Mutating a minibinder against a DUF2505 domain-containing protein

The target was a DUF2505 domain-containing protein from Mycobacteriaceae.

Target sequence: MPRAFDVSTETSAEVAAVQKAFGTRDYWLARLAAYGGDSMTLNSLEAGPDGVVVVRTTQDVRQDMLPGGIARMLPGQTTIVRTESWRPARGGTVHGEFTIAAHGVPSSGRGTMVLEPVPAGSVLRVRGTLEVRIPVVGGRIERYVADLIAKEVPQMQRFTAEWIAGEA

Starting binder: MSRRRRRFYRRLRRFFRRHPRRASRIYRRYLRRVRRGDEDDLEDLFVEALDDPEDLRVLLVILFENGIIDAEDLEQLIEFYGLD

Modelled complex:
């Protein structure tokens, strides 16, 4: 029943630079502004000396932000809550976990992230599952969200590389 | 089916019987979609019915009586879409 997704993207940014960006409040504020304008909120960023980062964001999703078919299936405006964590791992890699939930929608999303060095920079792989527990229409919503994640992950990492380079 | 689910379903069936023109219209649309055999066609009918709670109530009876949704699905849909 849960719908799986698996997306990879490469950028020229090195793992250490991406990890540093993830611990930086200004990076998150810039990323949220570029992606969602005033619909996105940085609720918390915890960056410890051990290199562990935990970030929570919310997004207010209006129905006019959704395709009409999807908007009809959801009873009004909803809020998406995302939690991400990132930690250093062996071999110069950074590993992460995330959860996604929507207020008022019986749903869950979760997964893992691995950021690895490559000769030209880094590669990020995001794998996870989605479940929308609304009979009849939940699968259609899951497909939409899975496709959106597959599009957005490369976009967000492109933004990250540009921000690190000073162009974001 | 639990006592709560049976009570909800009885109310839906009563509504269905008391609205024969609506029930007939929705049932004909359901039959057209079933005859085409495309799973997305029933999802589209359901999405169309979301704009009108009376249509949705009737459609839920049809979907349940034809085994498209079970009693747990029916309860979840009633709760999520506020049809009680």
């Amino acid at each position: 029943m849960p719908r799986a997704f698996d997306v990879s993207t490469e950028t020229s940014a090195e793992v250490a630079a991406v990890q540093k960006a993830f611990g930086t409040r200004d990076y998150w504020l810039a990323r949220l502004a570029a992606y969602g304008g005033d619909s996105m909120t940085l609720n918390s960023l915890e960056a410890g000396p051990d290199g562990v980062v935990v970030v929570r964001t919310t997004q207010d999703v209006r129905q006019d932000m959704l395709p009409g078919g999807i908007a009809r299936m959801l009873p009004g405006q909803t809020t998406i809550v995302r939690t991400e964590s990132w930690r250093p791992a062996r071999g110069g890699t950074v590993h992460g976990e995330f959860t996604i939930a929507a207020h008022g929608v019986p749903s869950s999303g979760r997964g893992t992230m691995v950021l690895e060095p490559v000769p030209a920079g880094s590669v990020l792989r995001v794998r996870g599952t989605l479940e929308v527990r609304i009979p009849v229409v939940g699968g259609r919503i899951e497909r939409y969200v899975a496709d959106l994640i597959a599009k957005e992950v490369p976009q967000m990492q492109r933004f990250t590389a540009e921000w690190i380079a000073g162009e974001a | 089916m639990s006592r709560r689910r049976r009570r909800f379903y009885r109310r839906l069936r009563r509504f269905f019987r008391r609205h024969p023109r609506r029930a007939s219209r929705i049932y004909r649309r359901y039959l057209r979609r079933v005859r085409r055999g495309d799973e997305d066609d029933l999802e589209d009918l359901f999405v169309e019915a979301l704009d009108d709670p009376e249509d949705l109530r009737v459609l839920l009876v049809i979907l349940f009586e034809n085994g498209i949704i079970d009693a747990e699905d029916l309860e979840q849909l009633i709760e999520f879409y506020g049809l009680d």

Every structure and outcome described here came from computation, and none was measured.

Round 1. The binder mutations E43F, D51P, D73L and Q76R made a far poorer predicted binder than the starting design. Glu43 had formed salt bridges with the target's Arg140 and Arg143, Asp51 had paired with its Arg72, and Asp73 and Gln76 had rested against its Pro135. The variant could not be placed reliably. Lost charge pairing and a proline in helix 3 were both plausible causes.

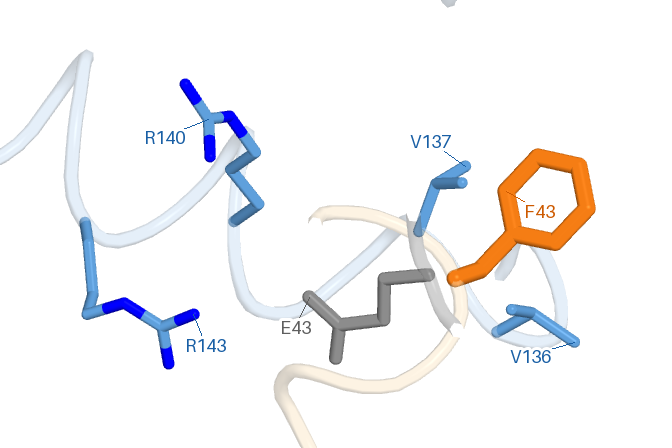
E43F near the target's Arg140 and Arg143, with the old side chain gray, the new one orange and target residues blue. Only one of the repeated predictions is pictured each time, with dashes for its possible hydrogen bonds; the description keeps to bonds found in a majority of the models.

Round 2. D73E alone left the prediction essentially unchanged. In helix 5, glutamate lay against the target's Pro135 as aspartate had, keeping the charge and finding no new partner. The starting design remained the running best.

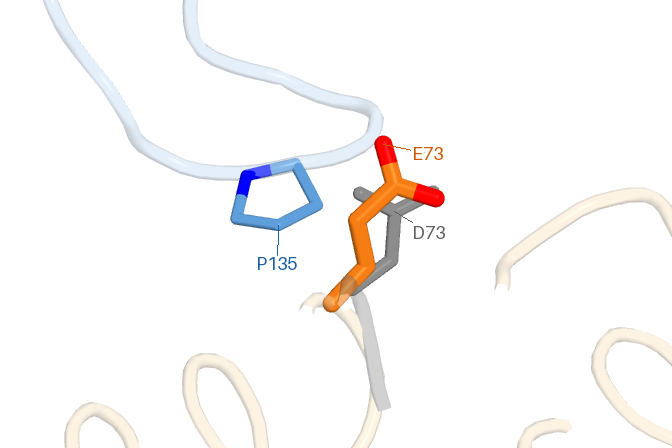
D73E beside the target's Pro135.

Round 3. The calculation favored D38S with V47I, and this became the running best. In helix 3, Val47 had touched the target's Arg72 and Met73. Ile47 kept the Met73 contact and made a backbone hydrogen bond to Arg72. Its extra carbon may have improved the fit, although the loop mutation at 38, with no steady target contact, could also have contributed.

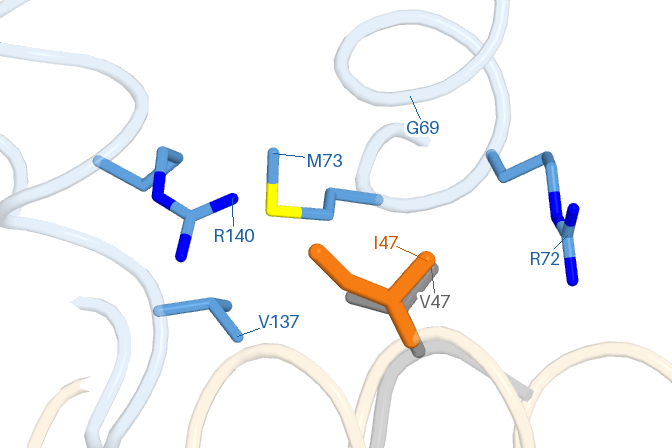
V47I with the target's Arg72, Met73 and nearby residues.

Round 4. F46E and L50I were strongly disfavored by the calculation. In helix 3, Phe46 had covered the target's Val136 and Val137, while Leu50 had leaned on its Arg72 and Met73. No dependable binding arrangement emerged, perhaps because a carboxylate is costly to bury against valines, though the altered branching at 50 may also have mattered.

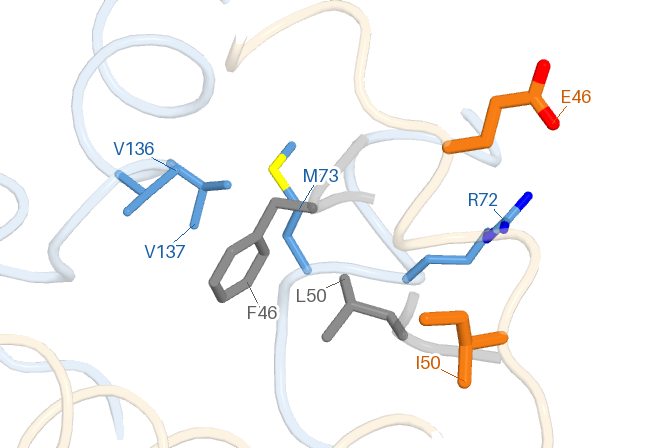
F46E and L50I laid onto the earlier pose, with the target's Arg72, Met73, Val136 and Val137.

Round 5. L50D with D51Q gave a much poorer predicted binder. The first put a charge where leucine had met the target's Met73, and the second removed the charge that had paired with its Arg72. The complex became uncertain, so moving the acid one position along apparently could not replace the original arrangement.

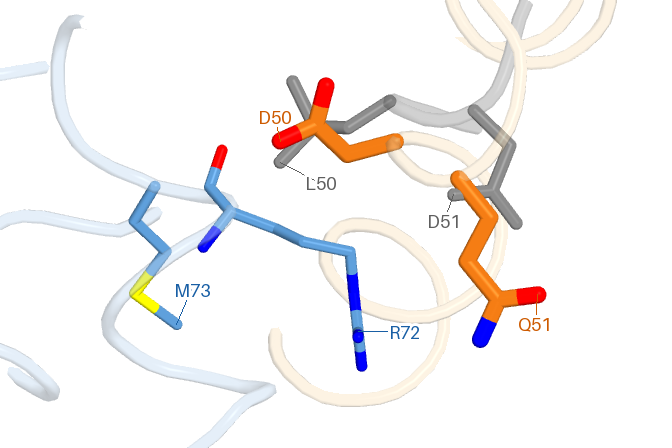
L50D and D51Q near the target's Arg72 and Met73.

Round 6. Next came L42F and I47M, which the calculation disfavored heavily. Position 42 only grazed the target's Val136 with either side chain. Met47 reached the target's Gly69, Arg72 and Met73, but lacked the backbone hydrogen bond to Arg72. A flexible methionine may have fitted less well than a compact isoleucine, or Phe42 may have crowded the binder itself.

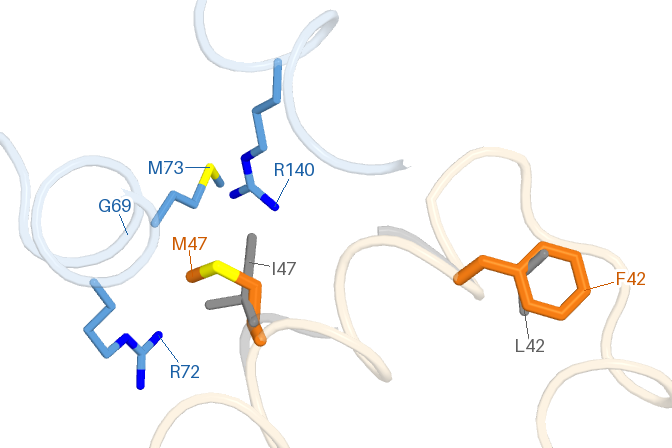
I47M and L42F, with the target's Gly69, Arg72, Met73 and Arg140.

Round 7. D40E produced a better predicted binder and was carried forward. In this helix 3 position, both acids only brushed the target's Arg140, so the contacts did not explain the gain. Glutamate generally suits a helix better than aspartate, which may have helped.

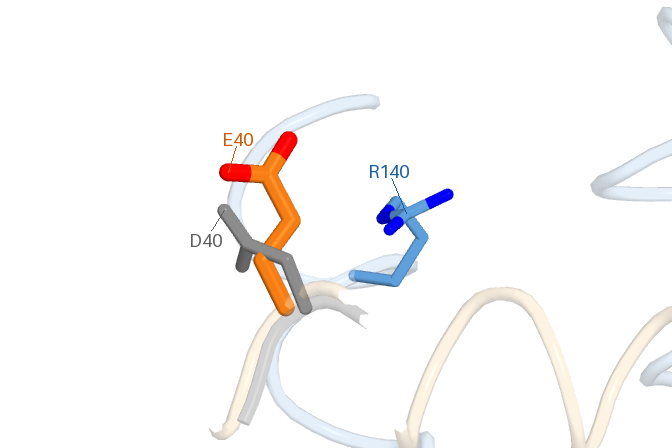
D40E near the target's Arg140.

Round 8. R33A, R36S, D51E and D73E were together favored by the calculation, and all entered the running best. Glu51 kept the salt bridge to the target's Arg72 and also lay against that residue, while Glu73 stayed on its Pro135. The helix 2 positions, 33 and 36, had no steady target contact before or after, but removing their positive charges may have eased the approach to an arginine-rich site. D73E had been neutral alone, and the other mutations were not separated.

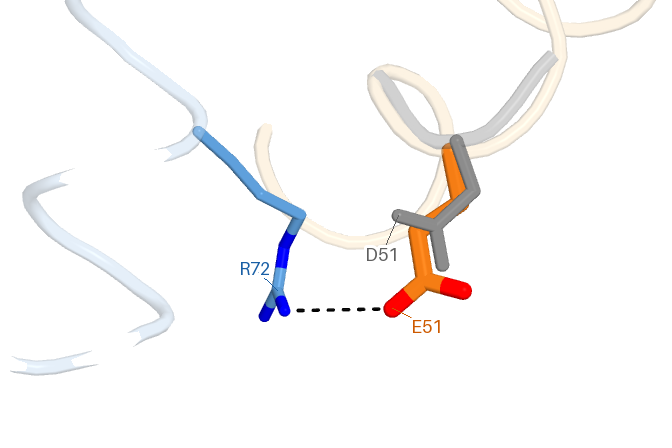
D51E beside the target's Arg72.

Round 9. With F46R alone, predicted binding fell sharply. Phe46 had shielded the target's Val136 and Val137, and with arginine there the binder found no convincing placement. This pointed to a need for a nonpolar side chain against those valines.

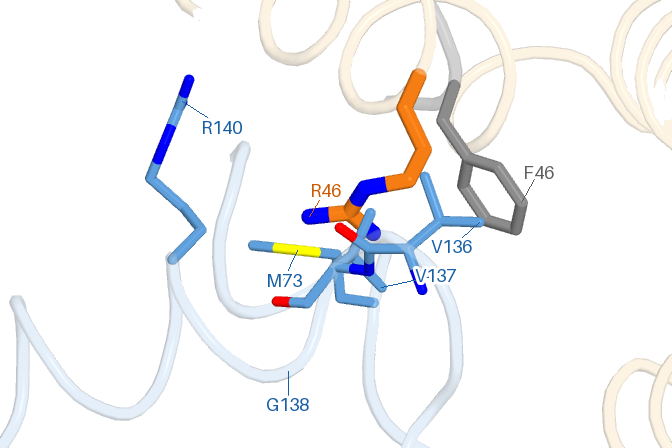
F46R laid onto the earlier pose, near the target's Val136, Val137 and Arg140.

Round 10. F46L with F80I was a poorer predicted binder. Leu46 still met both target valines. In helix 5, Ile80 kept the target's Pro75 and Ile134 but lost Pro106, which Phe80 had reached. The binder's Tyr81 gained contact with Ile134, but its Glu43 no longer lay against the target's Arg140, and its Gln76 lost a hydrogen bond to the target's Arg133 backbone. The smaller side chains probably filled the site less well than the rings.

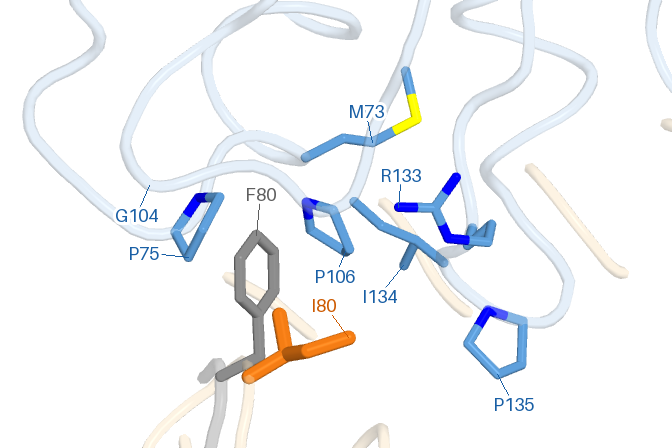
F80I among the target's Pro75, Pro106, Ile134 and their neighbors.

Round 11. The calculation strongly disfavored E43F, Q76E, L77Y and F80Y together, and could not settle on a complex. Phe43 again removed the acid facing the target's Arg140 and Arg143, and Glu76 lacked the side-chain donor suited to bonding with its Arg133 backbone. The tyrosines added bulk and hydroxyls where Leu77 had met the target's Pro135 and Phe80 its Pro75, Pro106 and Ile134. Any of these could have been responsible.

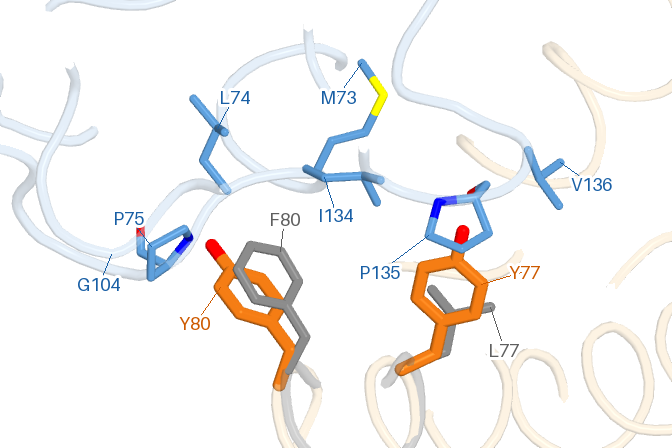
F80Y and L77Y laid onto the earlier pose, near the target's Pro75, Ile134 and Pro135.

Round 12. L42F, F46Y, L63F and Q76I yielded a far poorer predicted binder. Tyr46 spread beyond the valines to the target's Ile134 and Pro135, Phe63 in helix 4 engaged its Pro135 and Val136, and Ile76 traded its Arg133 and Pro135 for Pro106. Phe42 remained marginal. Meanwhile, the binder lost the salt bridges from Glu43 to Arg143 and Asp44 to Arg140, along with Ile47's contact with Met73. The added bulk seemed to have shifted the interface at the expense of more useful interactions.

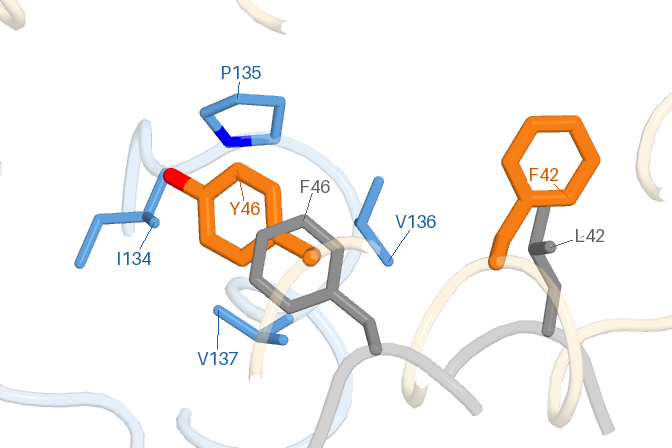
F46Y and L42F with the target's Ile134, Pro135, Val136 and Val137.

Round 13. The single mutation I69E was disfavored by a wide margin in the calculation. The loop residue Ile69 had only skimmed the target's Pro135 and Val136, whereas Glu69 pressed against Val136. The binder's Leu50 lost the target's Arg72, and its Gln76 lost the bond to Arg133. A charge beside this nonpolar surface probably fitted badly, and isoleucine may also have supported the binder's fold.

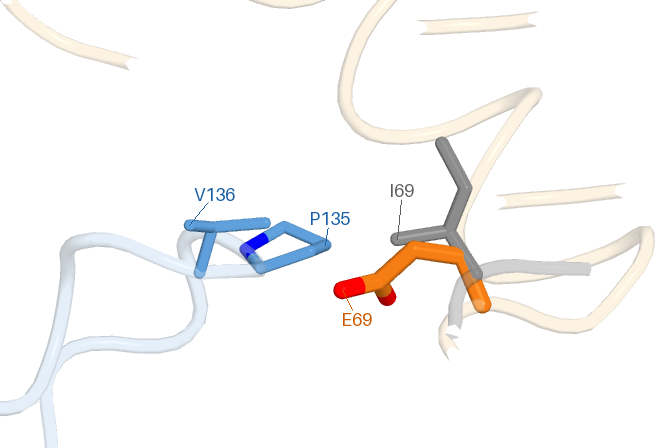
I69E near the target's Pro135 and Val136.

Round 14. Combining L42A, D44N, I47T and L50I left a much poorer predicted binder, with no trustworthy position on the target. Asn44 lacked the charge that had paired Asp44 with the target's Arg140. Thr47 put a hydroxyl where Ile47 had by now been touching its Met73 and Arg140, Ile50 reshaped another Met73 partner, and Ala42 shrank a peripheral residue. Both charge pairing and nonpolar fit had probably suffered.

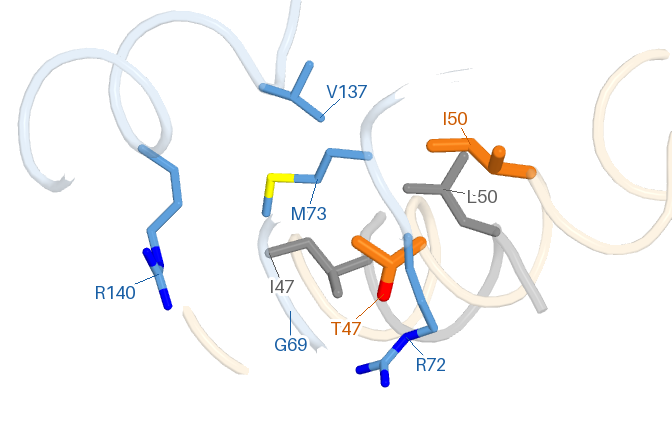
I47T and L50I near the target's Arg72, Met73 and Arg140.

Round 15. L42V with F46I was heavily disfavored by the calculation. Val42 stayed at the fringe of the target's Val136, and Ile46 still met both Val136 and Val137. However, the binder's Glu43 exchanged its close contact with Arg140 for one with Val136, and its Gln76 lost the Arg133 bond. As in round 10, nonpolar character at 46 was apparently not enough, although a second mutation again clouded the reading.

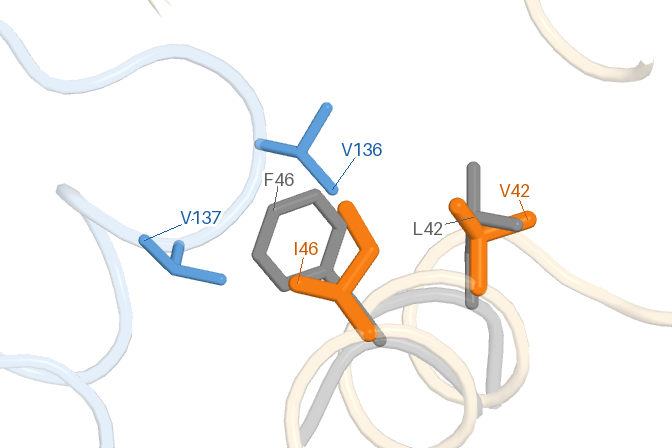
F46I and L42V beside the target's Val136 and Val137.

Round 16. The reversions E40D and I47V made a poorer predicted binder. Asp40 kept the backbone hydrogen bond that Glu40 now made to the target's Arg140, and added salt bridges to Arg140 and Arg143. Val47 kept the target's Met73 but lost Arg140, and the binder's Gln76 let go of Arg133 and Pro135. The extra salt bridges evidently did not compensate, in agreement with rounds 3 and 7.

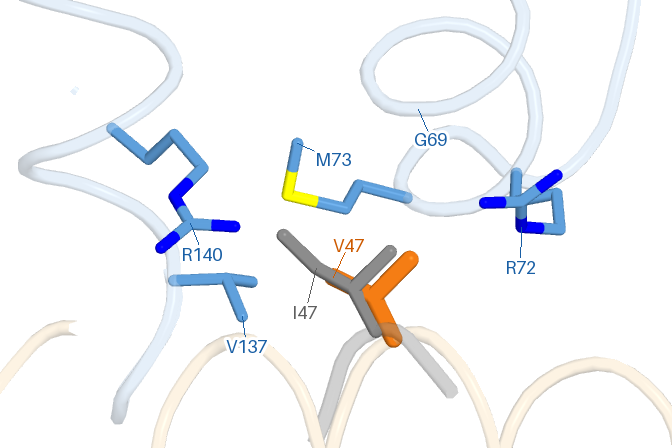
I47V with the target's Met73, Arg140 and nearby residues.

Round 17. For E43L, F46Y, E51K and Y81F, the calculation was strongly unfavorable and left the binding arrangement unresolved. Leu43 could not pair with the target's Arg140 and Arg143, Lys51 set a positive charge by its Arg72, and Tyr46 brought a hydroxyl toward its valines. Phe81 lacked the hydroxyl suited to Tyr81's hydrogen bond with the target's Met73 backbone. Their separate costs remained unknown.

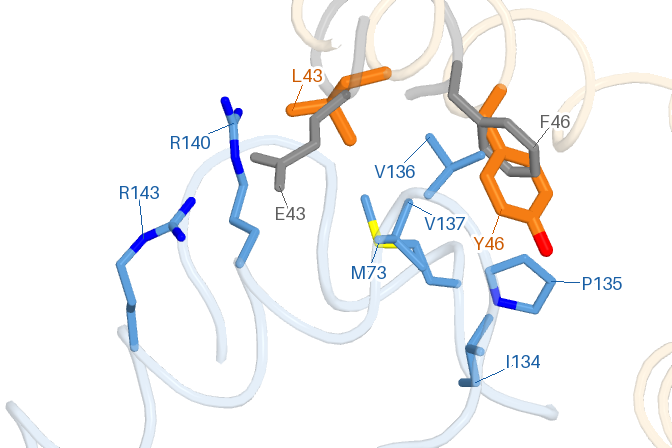
E43L and F46Y near the target's Val136, Val137, Arg140 and Arg143.

Round 18. L77W and Y81M resulted in a far poorer predicted binder. Leu77 had rested on the target's Pro135, and Tyr81 had both touched its Met73 and bonded to that residue's backbone. The variant could not be placed with any certainty. Tryptophan may have been too large, and methionine offered neither ring nor hydroxyl.

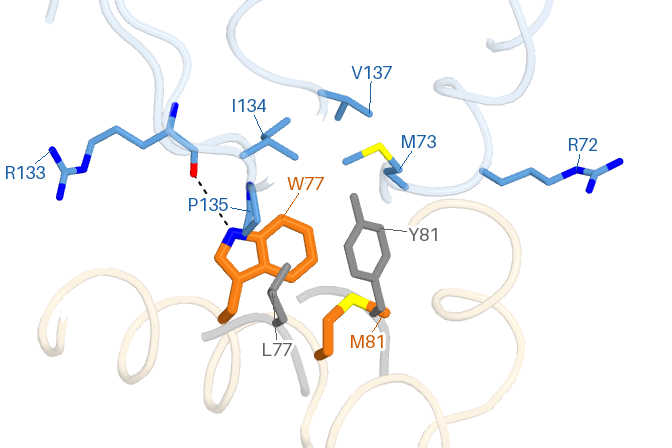
L77W and Y81M near the target's Met73, Ile134 and Pro135.

The overall best design came from round 8 and carried R33A, R36S, D38S, D40E, V47I, D51E and D73E. It was a far better predicted binder than the starting design, with a confidently modelled interface.

Final binder: MSRRRRRFYRRLRRFFRRHPRRASRIYRRYLRAVRSGSEEDLEDLFIEALEDPEDLRVLLVILFENGIIDAEELEQLIEFYGLD

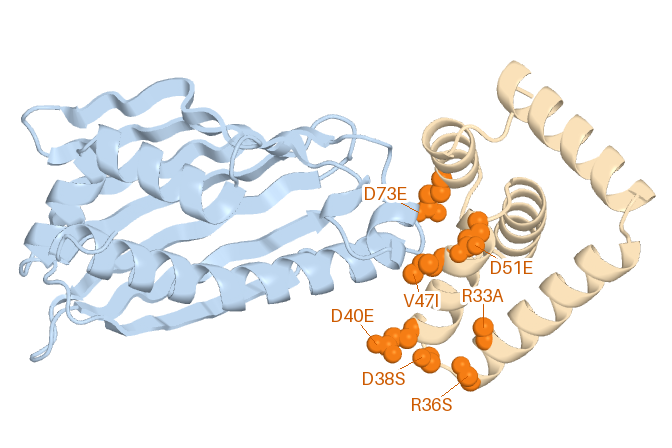
The final complex, with the target pale blue, the binder pale orange and side chains that differ from the start as orange spheres.

For this target, the predictions favored well-fitted nonpolar side chains flanked by acids. On binder helix 3, that meant Phe46 against the target's Val136 and Val137, and Ile47 and Leu50 against its Met73. Binder acids at 43, 44 and 51 paired with the target's Arg140, Arg143 and Arg72, and glutamate was preferred to aspartate at 40.

On helix 5, the favored design set Glu73, Gln76 and Leu77 against the target's Pro135, and Phe80 against its Pro75, Pro106 and Ile134. Binder residues Gln76 and Tyr81 supplied hydrogen bonds to the target's backbone at Arg133 and Met73.

The clearest things to avoid, each tested alone, were arginine at binder position 46 and glutamate at 69. Combined mutations also argued against removing the interface acids, shrinking the aromatic rings or adding bulk near the target's Pro135, though they could not rank those changes individually.